# Mutating a minibinder against ImuA

The target was ImuA, a translesion DNA synthesis-associated protein from Gammaproteobacteria.

Target sequence: MNEMLEQVIQRKDTWQGHSALFNDHAPANHEFHDERALSTGYSSLDQALQQGGWPTGTSIEVLSDGCGMGAMGLFLPTMETLSGQNRWQAFIAPPYTPYAPLLSARGIDTQQVLLVHPQNREDLLWSTEQALRSGTCSVVFSWLGATEYRYSELRKLQLAAAESDTLAVLFRSNDAQHNHSPAGLRLQMREYRRVRILKQRGGRQDLDVTLSPSNDVPQQPQLWELPASNPTSSTGFSAGIA

Starting binder: MDLMLVLLFQFFKSMVENGLNDTEEDEAAVKRVVEIMQRAMERGESLADLTEDERQALSDAIENQLSKHANIEPL

Co-folded model of the target and the binder:
């Protein structure tokens, strides 16, 4: 039995061929170079990012004072775009359940949204890594919170992102800015409509960006206005539904 | 087509590789997953060729094993 189990688990063609078939309609990651960027939906941020948008093939850290649910609002235009891939959009350890009508109103296909509720810190890291490695997700949002993480733990997530065409977003507390991280992009949510680039591979750092609305998409400044401060009295409609 | 099953199997592979299912009850559940997959492989079939009953049984067996580490649910 154990020998047969190893044969089933270790056969790459049992699952890898299926993954290719399952992703027939997903946009390919680019084939001619490894650093194609996905637009953030904010022209000012795209212009400040070295790749012209979110980098793929690396992890992205987003630091904030709050629980990170407001910081997820930065990615709402991205989630709308990614809905066309017909892959999961995974929320790992979200502090609140996302409010589906809000996501749907923004053009996000809520049938693609998965919630993953790990039992502990180790399972959180494990779940994030496995979601990235599965090939089934267009994006993984993982709420790492205020907990301290070793560089080696974060490097496992960065390596998983490098092996996938999945956008890897890690929400952390502002205290993380004082620690080294393998992430290729580190952002800090600032006051109203501002984001600071703490680190980006090959580009300008310590740069404040004021977010500009997309010309073609209604903007929701209340949602991402909250990440610069603790949302003790919510003015947005974050997913605080129990 | 069944992205949930592919995702669940990625978690299952990792559980087995890391020894996260080492009770006698866990071993029985792992054997059930292997038996389903082995029968499909003997038919020369891939994951896409599983019957609906086989897909559900595999999904249920994996989710039961996974639940002590993480719950995965649609929004």
């Amino acid at each position: 039995m154990n020998e047969m189990l190893e044969q089933v688990i270790q056969r790459k063609d049992t699952w890898q061929g299926h993954s290719a078939l399952f992703n027939d309609h997903a946009p390919a990651n680019h084939e001619f170079h490894d650093e194609r960027a996905l637009s953030t939906g904010y022209s000012s941020l795209d212009q400040a990012l070295q790749q012209g948008g979110w980098p793929t093939g690396t992890s992205i850290e987003v630091l904030s004072d709050g629980c990170g649910m407001g910081a997820m609002g930065l990615f709402l235009p991205t989630m709308e775009t990614l809905s066309g891939q017909n892959r999961w959009q995974a929320f790992i350890a979200p502090p609140y359940t996302p409010y589906a009508p809000l996501l749907s109103a923004r053009g996000i296909d809520t049938q693609q949204v998965l919630l993953v509720h790990p039992q502990n810190r180790e399972d959180l890291l494990w779940s994030t890594e496995q979601a990235l490695r599965s090939g089934t997700c267009s994006v993984v949002f993982s709420w790492l919170g205020a907990t301290e993480y070793r560089y080696s733990e974060l490097r496992k997530l960065q390596l998983a992102a490098a092996e996938s065409d999945t956008l890897a977003v890690l929400f952390r507390s502002n205290d993380a800015q004082h620690n080294h991280s393998p992430a290729g992009l580190r952002l800090q949510m600032r006051e109203y409509r501002r984001v600071r680039i703490l680190k980006q591979r090959g580009g300008r750092q310590d740069l404040d960006v004021t977010l500009s609305p997309s010309n073609d998409v209604p903007q929701q400044p209340q949602l991402w206005e909250l990440p610069a401060s603790n949302p003790t009295s919510s003015t947005g409609f974050s997913a605080g539904i129990a | 087509m069944d992205l949930m099953l592919v995702l669940l199997f990625q978690f299952f592979k990792s559980m087995v590789e890391n020894g996260l299912n080492d009770t006698e009850e866990d071993e029985a559940a792992v054997k059930r997953v292997v038996e389903i997959m082995q029968r499909a492989m003997e038919r020369g079939e891939s994951l896409a060729d599983l019957t609906e009953d086989e897909r559900q049984a595999l999904s249920d067996a994996i989710e039961n094993q996974l639940s002590k580490h993480a719950n995965i649910e649609p929004l």

All structures here were computed, not measured, so every effect on binding is a prediction.

## Helix 1 and the binder's strand

The first mutant was L3N+S14A. Binder L3 lay against target F22, W88 and T136, while binder S14 hydrogen-bonded to target W126 and Q130. With these mutations in place, predicted binding fell, and the starting binder remained the current lead. N3 lost target F22 and a backbone hydrogen bond to W88, and A14 lacked the hydroxyl for serine's bonds. Either loss could have been responsible.

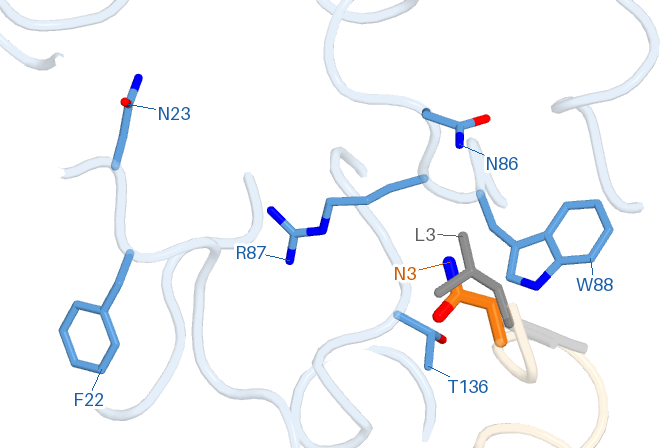
L3N beside target F22, W88 and T136, with the old side chain gray, the new one orange and target residues blue. The close-ups each come from a single predicted structure, whose polar contacts are dashed; the description keeps to bonds found in a majority of the models.

L58A+N71I changed binder L58, which had no lasting target contact, and N71, whose backbone paired with target H117. There was reason to expect stronger binding, and this mutant became the current lead. I71 kept the pairing and added side-chain contact with target H117, while A58 stayed clear. Isoleucine's preference for strands may have helped, although neither mutation was tested alone.

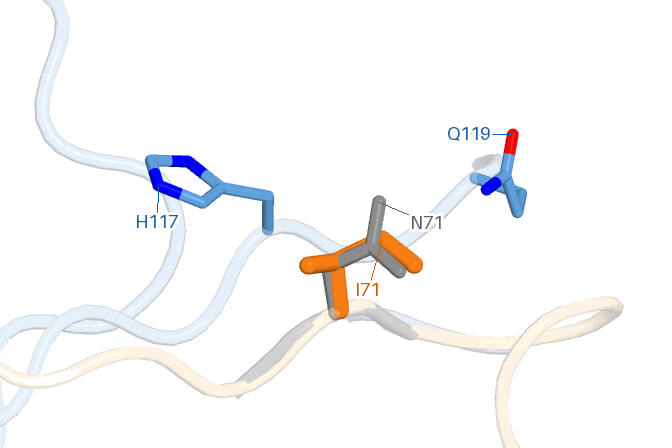
N71I near target H117 and Q119.

In L7F+A70V, binder L7 had only grazed the patch around target W88 and L114, and A70 the stretch from target V116 to Q119. The mutant was predicted to bind less strongly and was set aside. F7 filled in against target W88, L114, V116, A131 and C137, and V70 reached P118 and W126. However, binder L66 and H69 lost target W126, suggesting that the added bulk displaced useful neighbors.

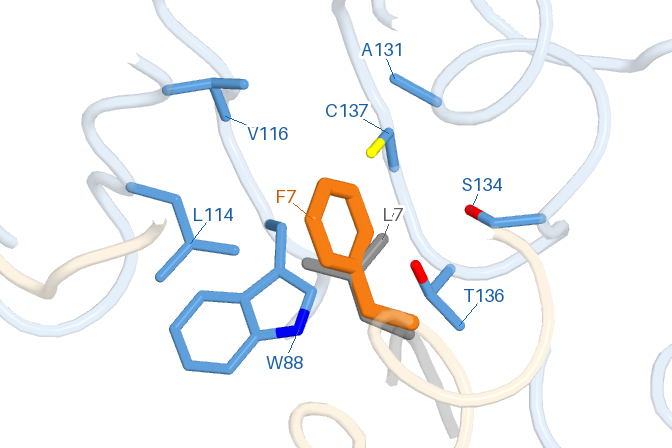
L7F among target W88, L114, V116, A131 and C137.

## The loop at 45–47 and the surface around target W126

L47Y+L66I replaced binder L47, a loop residue without steady contact in the current lead, and L66, which rested on target W126 from helix 3. The pair sharply reduced predicted binding and was dropped. The binder shifted, bringing Y47 against target I9 and W15 and I66 against L5, while other contacts with the target's first helix disappeared. The new contacts apparently could not repay those lost.

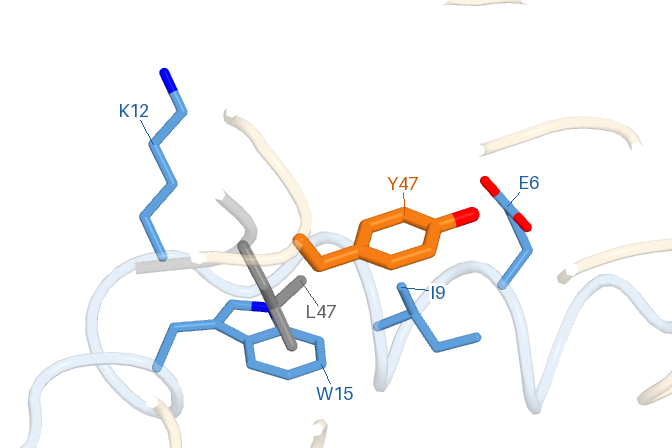
L47Y near target I9 and W15.

F9D+L66S altered binder F9, which did not consistently touch the target, and again removed the leucine beside target W126. Predicted binding fell steeply, and the mutant was discarded. No reliable bound arrangement emerged. Serine offers little to cover a tryptophan ring, and aspartate may have destabilized helix 1, but both explanations are inferences.

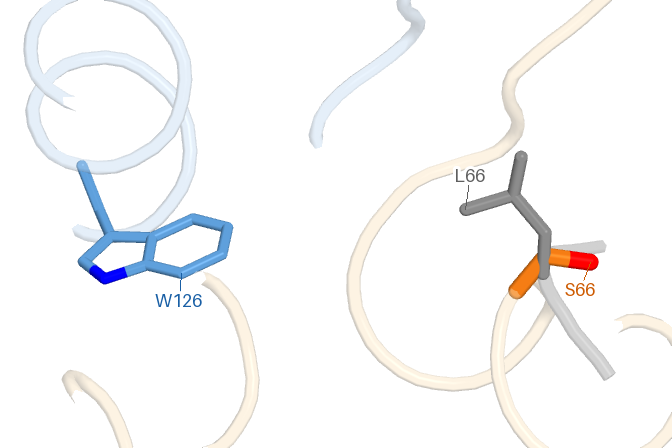
L66S with target W126.

F11L+L47E combined the loop position with binder F11, whose ring met target W126, S127 and Q130. Much weaker binding was expected, so the current lead stood. L11 no longer reached target S127, binder M15 and L66 lost target W126, and E47 merely brushed target residues 14–19. The smaller side chain at 11 may have loosened the cluster around the tryptophan.

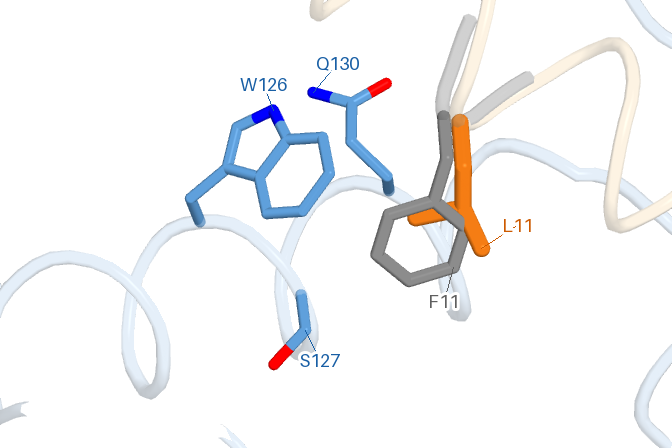
F11L beside target W126, S127 and Q130.

S46T+K68S involved binder S46, with no stable contact, and K68, at the fringe of target Q119 and D123. Edited this way, the binder was predicted to bind far less strongly, and neither mutation was kept. T46 skimmed target D13 and S68 remained peripheral. Binder L3 and E73 lost side-chain contacts elsewhere, but these changes hardly explain so large a drop.

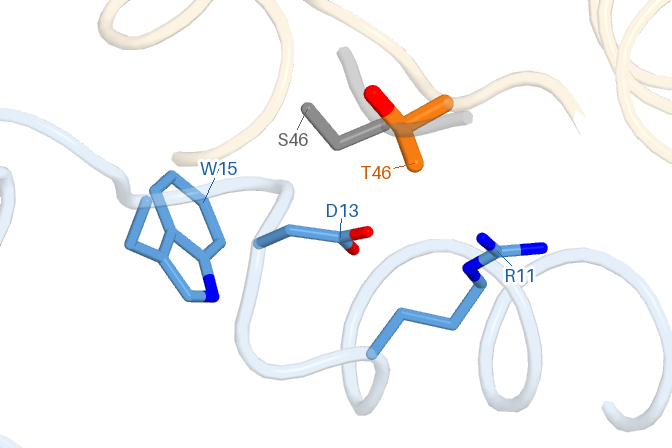
S46T near target R11, D13 and W15.

In S14H+I71Q, binder S14 had hydrogen-bonded to target W126, and I71 had leaned on target H117. These mutations greatly reduced computed binding and were rejected. H14 still touched target W126 and Q130 but, like alanine, made no hydrogen bond. Q71 kept only the backbone pairing. The result was consistent with a preference for serine at 14 and a nonpolar side chain at 71.

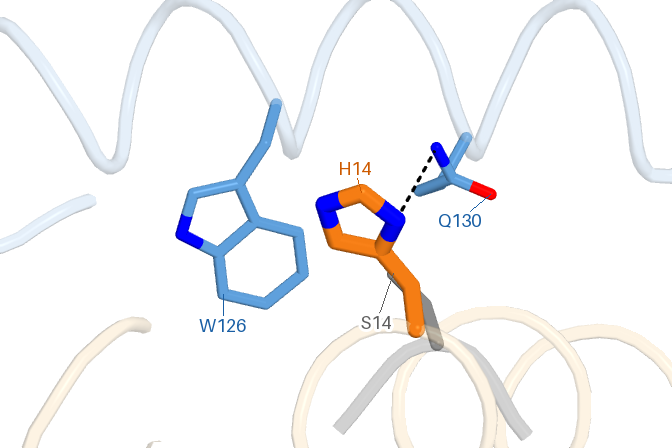
S14H beside target W126 and Q130.

E45F+S46K changed neighboring binder loop residues, neither in steady contact with the target. With both in place, predicted binding dropped markedly, leaving the current lead unchanged. F45 found no partner, K46 only grazed target T14, and binder E73 slipped off target L115. The contacts offered little explanation, though the loop might matter for the binder's own fold.

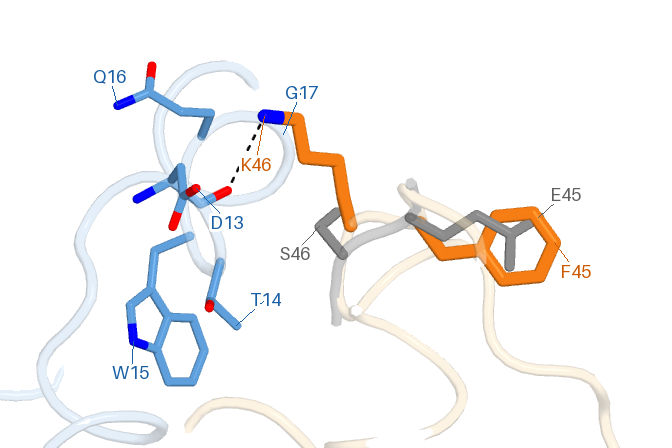
S46K and E45F near target D13, T14 and W15.

## The paired strands and the face of helix 1

H69N+E73R altered both ends of the strand pairing. Binder H69 paired with the backbone of target Q119, hydrogen-bonded to D123 and touched W126. Binder E73 paired with target L115 and hydrogen-bonded to H117. There was reason to expect far weaker binding, and the mutant was abandoned. It had no dependable modelled pose, perhaps because both polar side-chain anchors changed together.

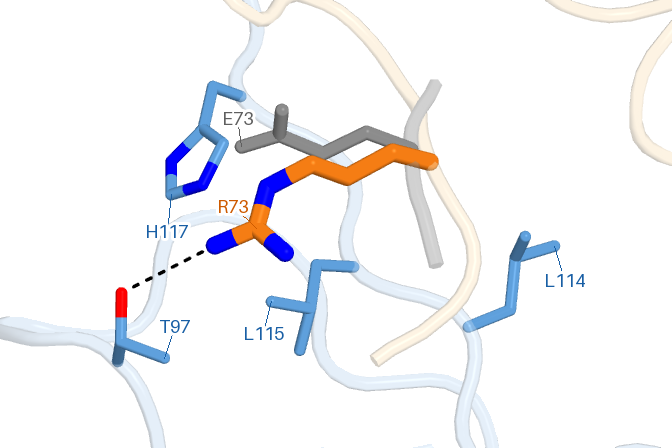
E73R near target L115 and H117.

F11L+V30I again removed the ring facing target W126, S127 and Q130, along with binder V30, which touched target L5. The mutant was predicted to bind less strongly and was not retained. I30 preserved its contact, but L11 again lost target S127, and binder M15 again left target W126. This repetition suggested that phenylalanine supports the local packing. The milder decline hinted that L47E had added to the earlier one.

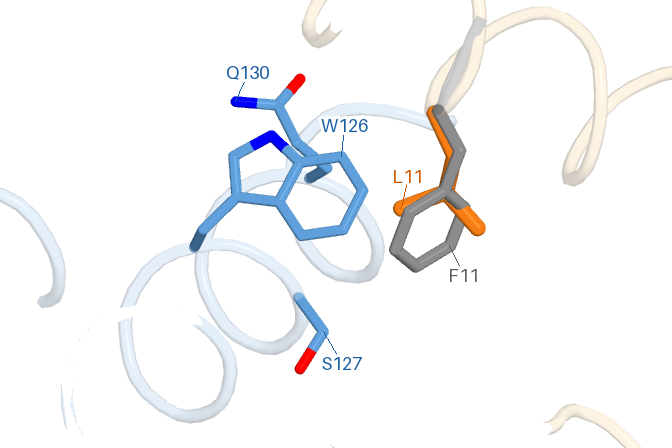
F11L with target W126, S127 and Q130.

L3E+E73R replaced binder L3, then against target R87, W88 and T136, and E73, the partner of target L115 and H117. The combination severely reduced predicted binding and was dropped. E3 retained only target T136, while R73 kept the backbone pairing but lost H117. A charge probably suited the tryptophan surface poorly, and arginine could not accept a hydrogen bond as glutamate can.

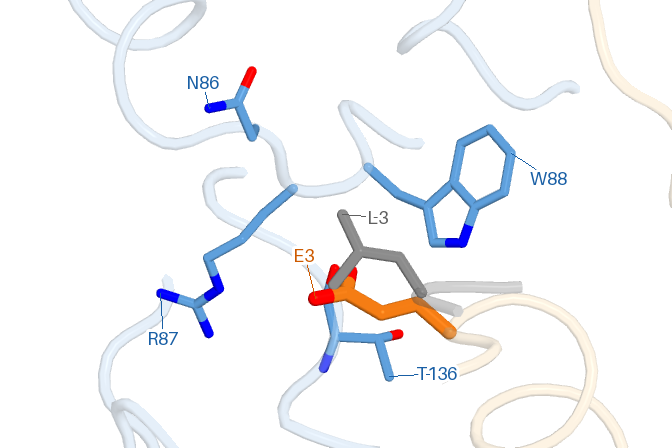
L3E near target R87, W88 and T136.

In L7M+L75G, binder L7 had lightly touched the target W88 patch. The terminal L75 had nestled among target A100, T110, V113 and L115, pairing with the V113 backbone. Predicted binding fell sharply, and the current lead was kept. No trustworthy pose was found. Removing the leucine side chain plausibly emptied a hydrophobic pocket, although L7M may have contributed.

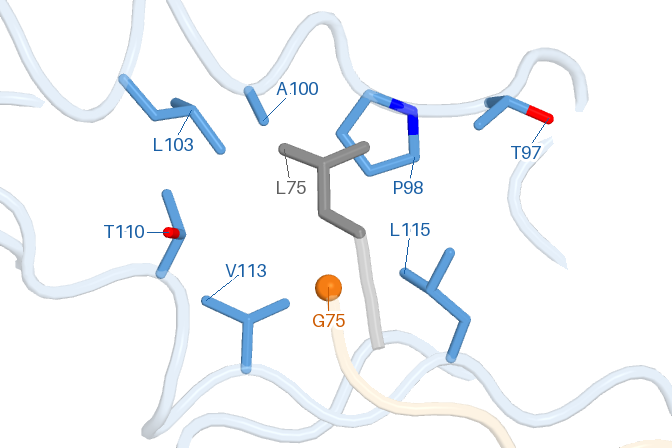
L75G among target A100, T110, V113 and L115.

L3F+M37Q changed the leucine beside target R87, W88 and T136, and binder M37, which met target V8 from helix 2. Weaker binding was expected, so neither was adopted. F3 reached target F22 and W88 but gave up R87 and T136, and Q37 exchanged target V8 for T14. Hydrophobicity alone may not have sufficed at position 3, since every replacement lost part of leucine's footprint.

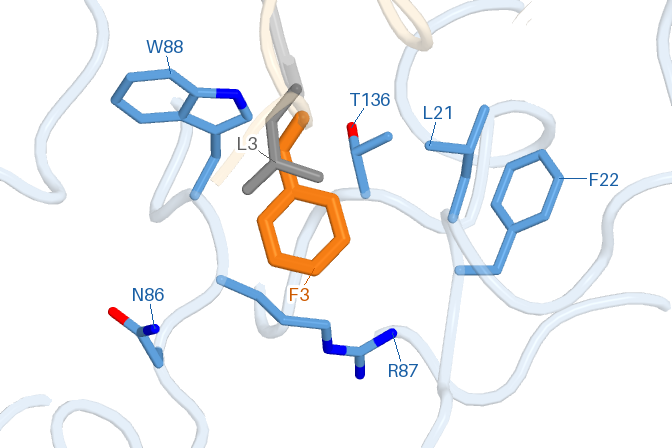
L3F beside target F22, W88 and T136.

S14T+A40Y altered the serine bonded to target W126 and binder A40, which had no regular contact. This mutant was predicted to bind less strongly and was passed over. T14 hydrogen-bonded to target W126 and Q130, and Y40 reached target H18. Yet T14 and binder H69 both lost close packing with target W126, so threonine's extra methyl group may have disturbed the fit.

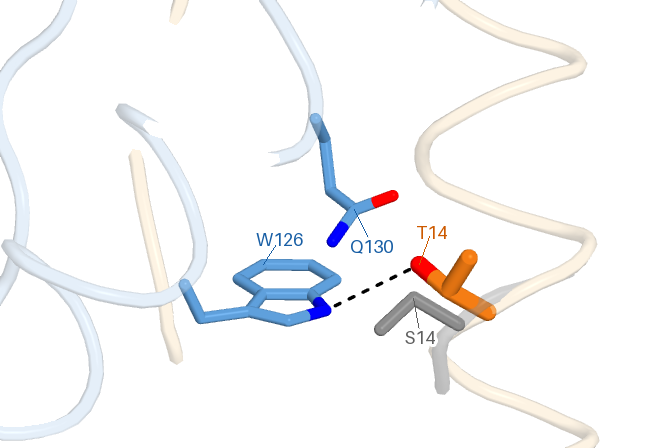
S14T beside target W126 and Q130.

## The binder's C-terminal strand

E45N+E73I changed the noncontacting binder E45 and the glutamate bonded to target H117. The mutations greatly reduced predicted binding and were not carried forward. N45 stayed away from the target, the pose shifted, and I73 kept only its backbone pairing with target L115. Like arginine, isoleucine lost target H117, suggesting that the carboxylate mattered.

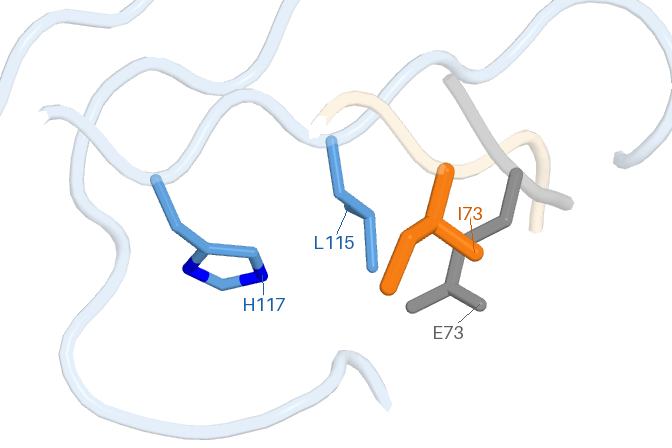
E73I beside target L115 and H117.

M37L+P74L replaced the methionine against target V8 and binder P74, which scarcely reached target V113 and L114. With these mutations in place, predicted binding rose, and the mutant became the current lead. The pose shifted, L37 made no steady contact, and L74 settled among target M4, Q7, V8, R11 and W88. Binder helix 3 now met the target's N-terminus. Leucine at 74 probably helped draw the target's first helix against the strand, though its effect was not isolated.

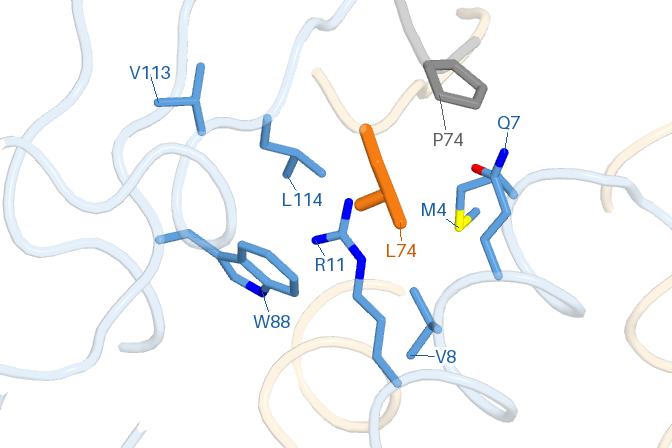
P74L among target M4, Q7, V8, R11 and W88, with the old binder laid onto the new pose.

## What ImuA asks of a binder

The best design carried M37L, L58A, N71I and P74L. It had a confidently modelled interface and was predicted to bind far better than the starting binder.

Final binder: MDLMLVLLFQFFKSMVENGLNDTEEDEAAVKRVVEILQRAMERGESLADLTEDERQAASDAIENQLSKHAIIELL

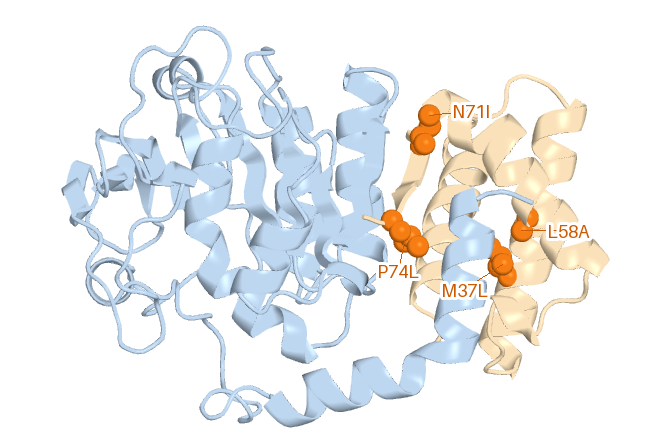
The final complex, with the target pale blue, the binder pale orange and side chains that differ from the start as orange spheres.

Because mutations came in pairs, individual preferences remain inferences. The predictions favored backbone pairing of binder positions 69, 71, 73 and 75 with target Q119, H117, L115 and V113. Along that stretch they favored histidine at 69 for target D123, glutamate at 73 for target H117, and leucines at 74 and 75 for the neighboring nonpolar surfaces. Isoleucine at 71 was also favored, although its side-chain contact did not persist in the final pose.

On helix 1, the predictions favored leucine at 3 against target W88 and T136. Around target W126 and Q130, they favored binder F11 and a small hydrogen-bonding serine at 14, supported by binder Q10, M15, L20 and L66. They argued against polar residues at 3, added bulk at 7, 14 or 70, smaller side chains at 11, 66 or 75, loss of the carboxylate at 73, and casual changes to the loop at 45–47.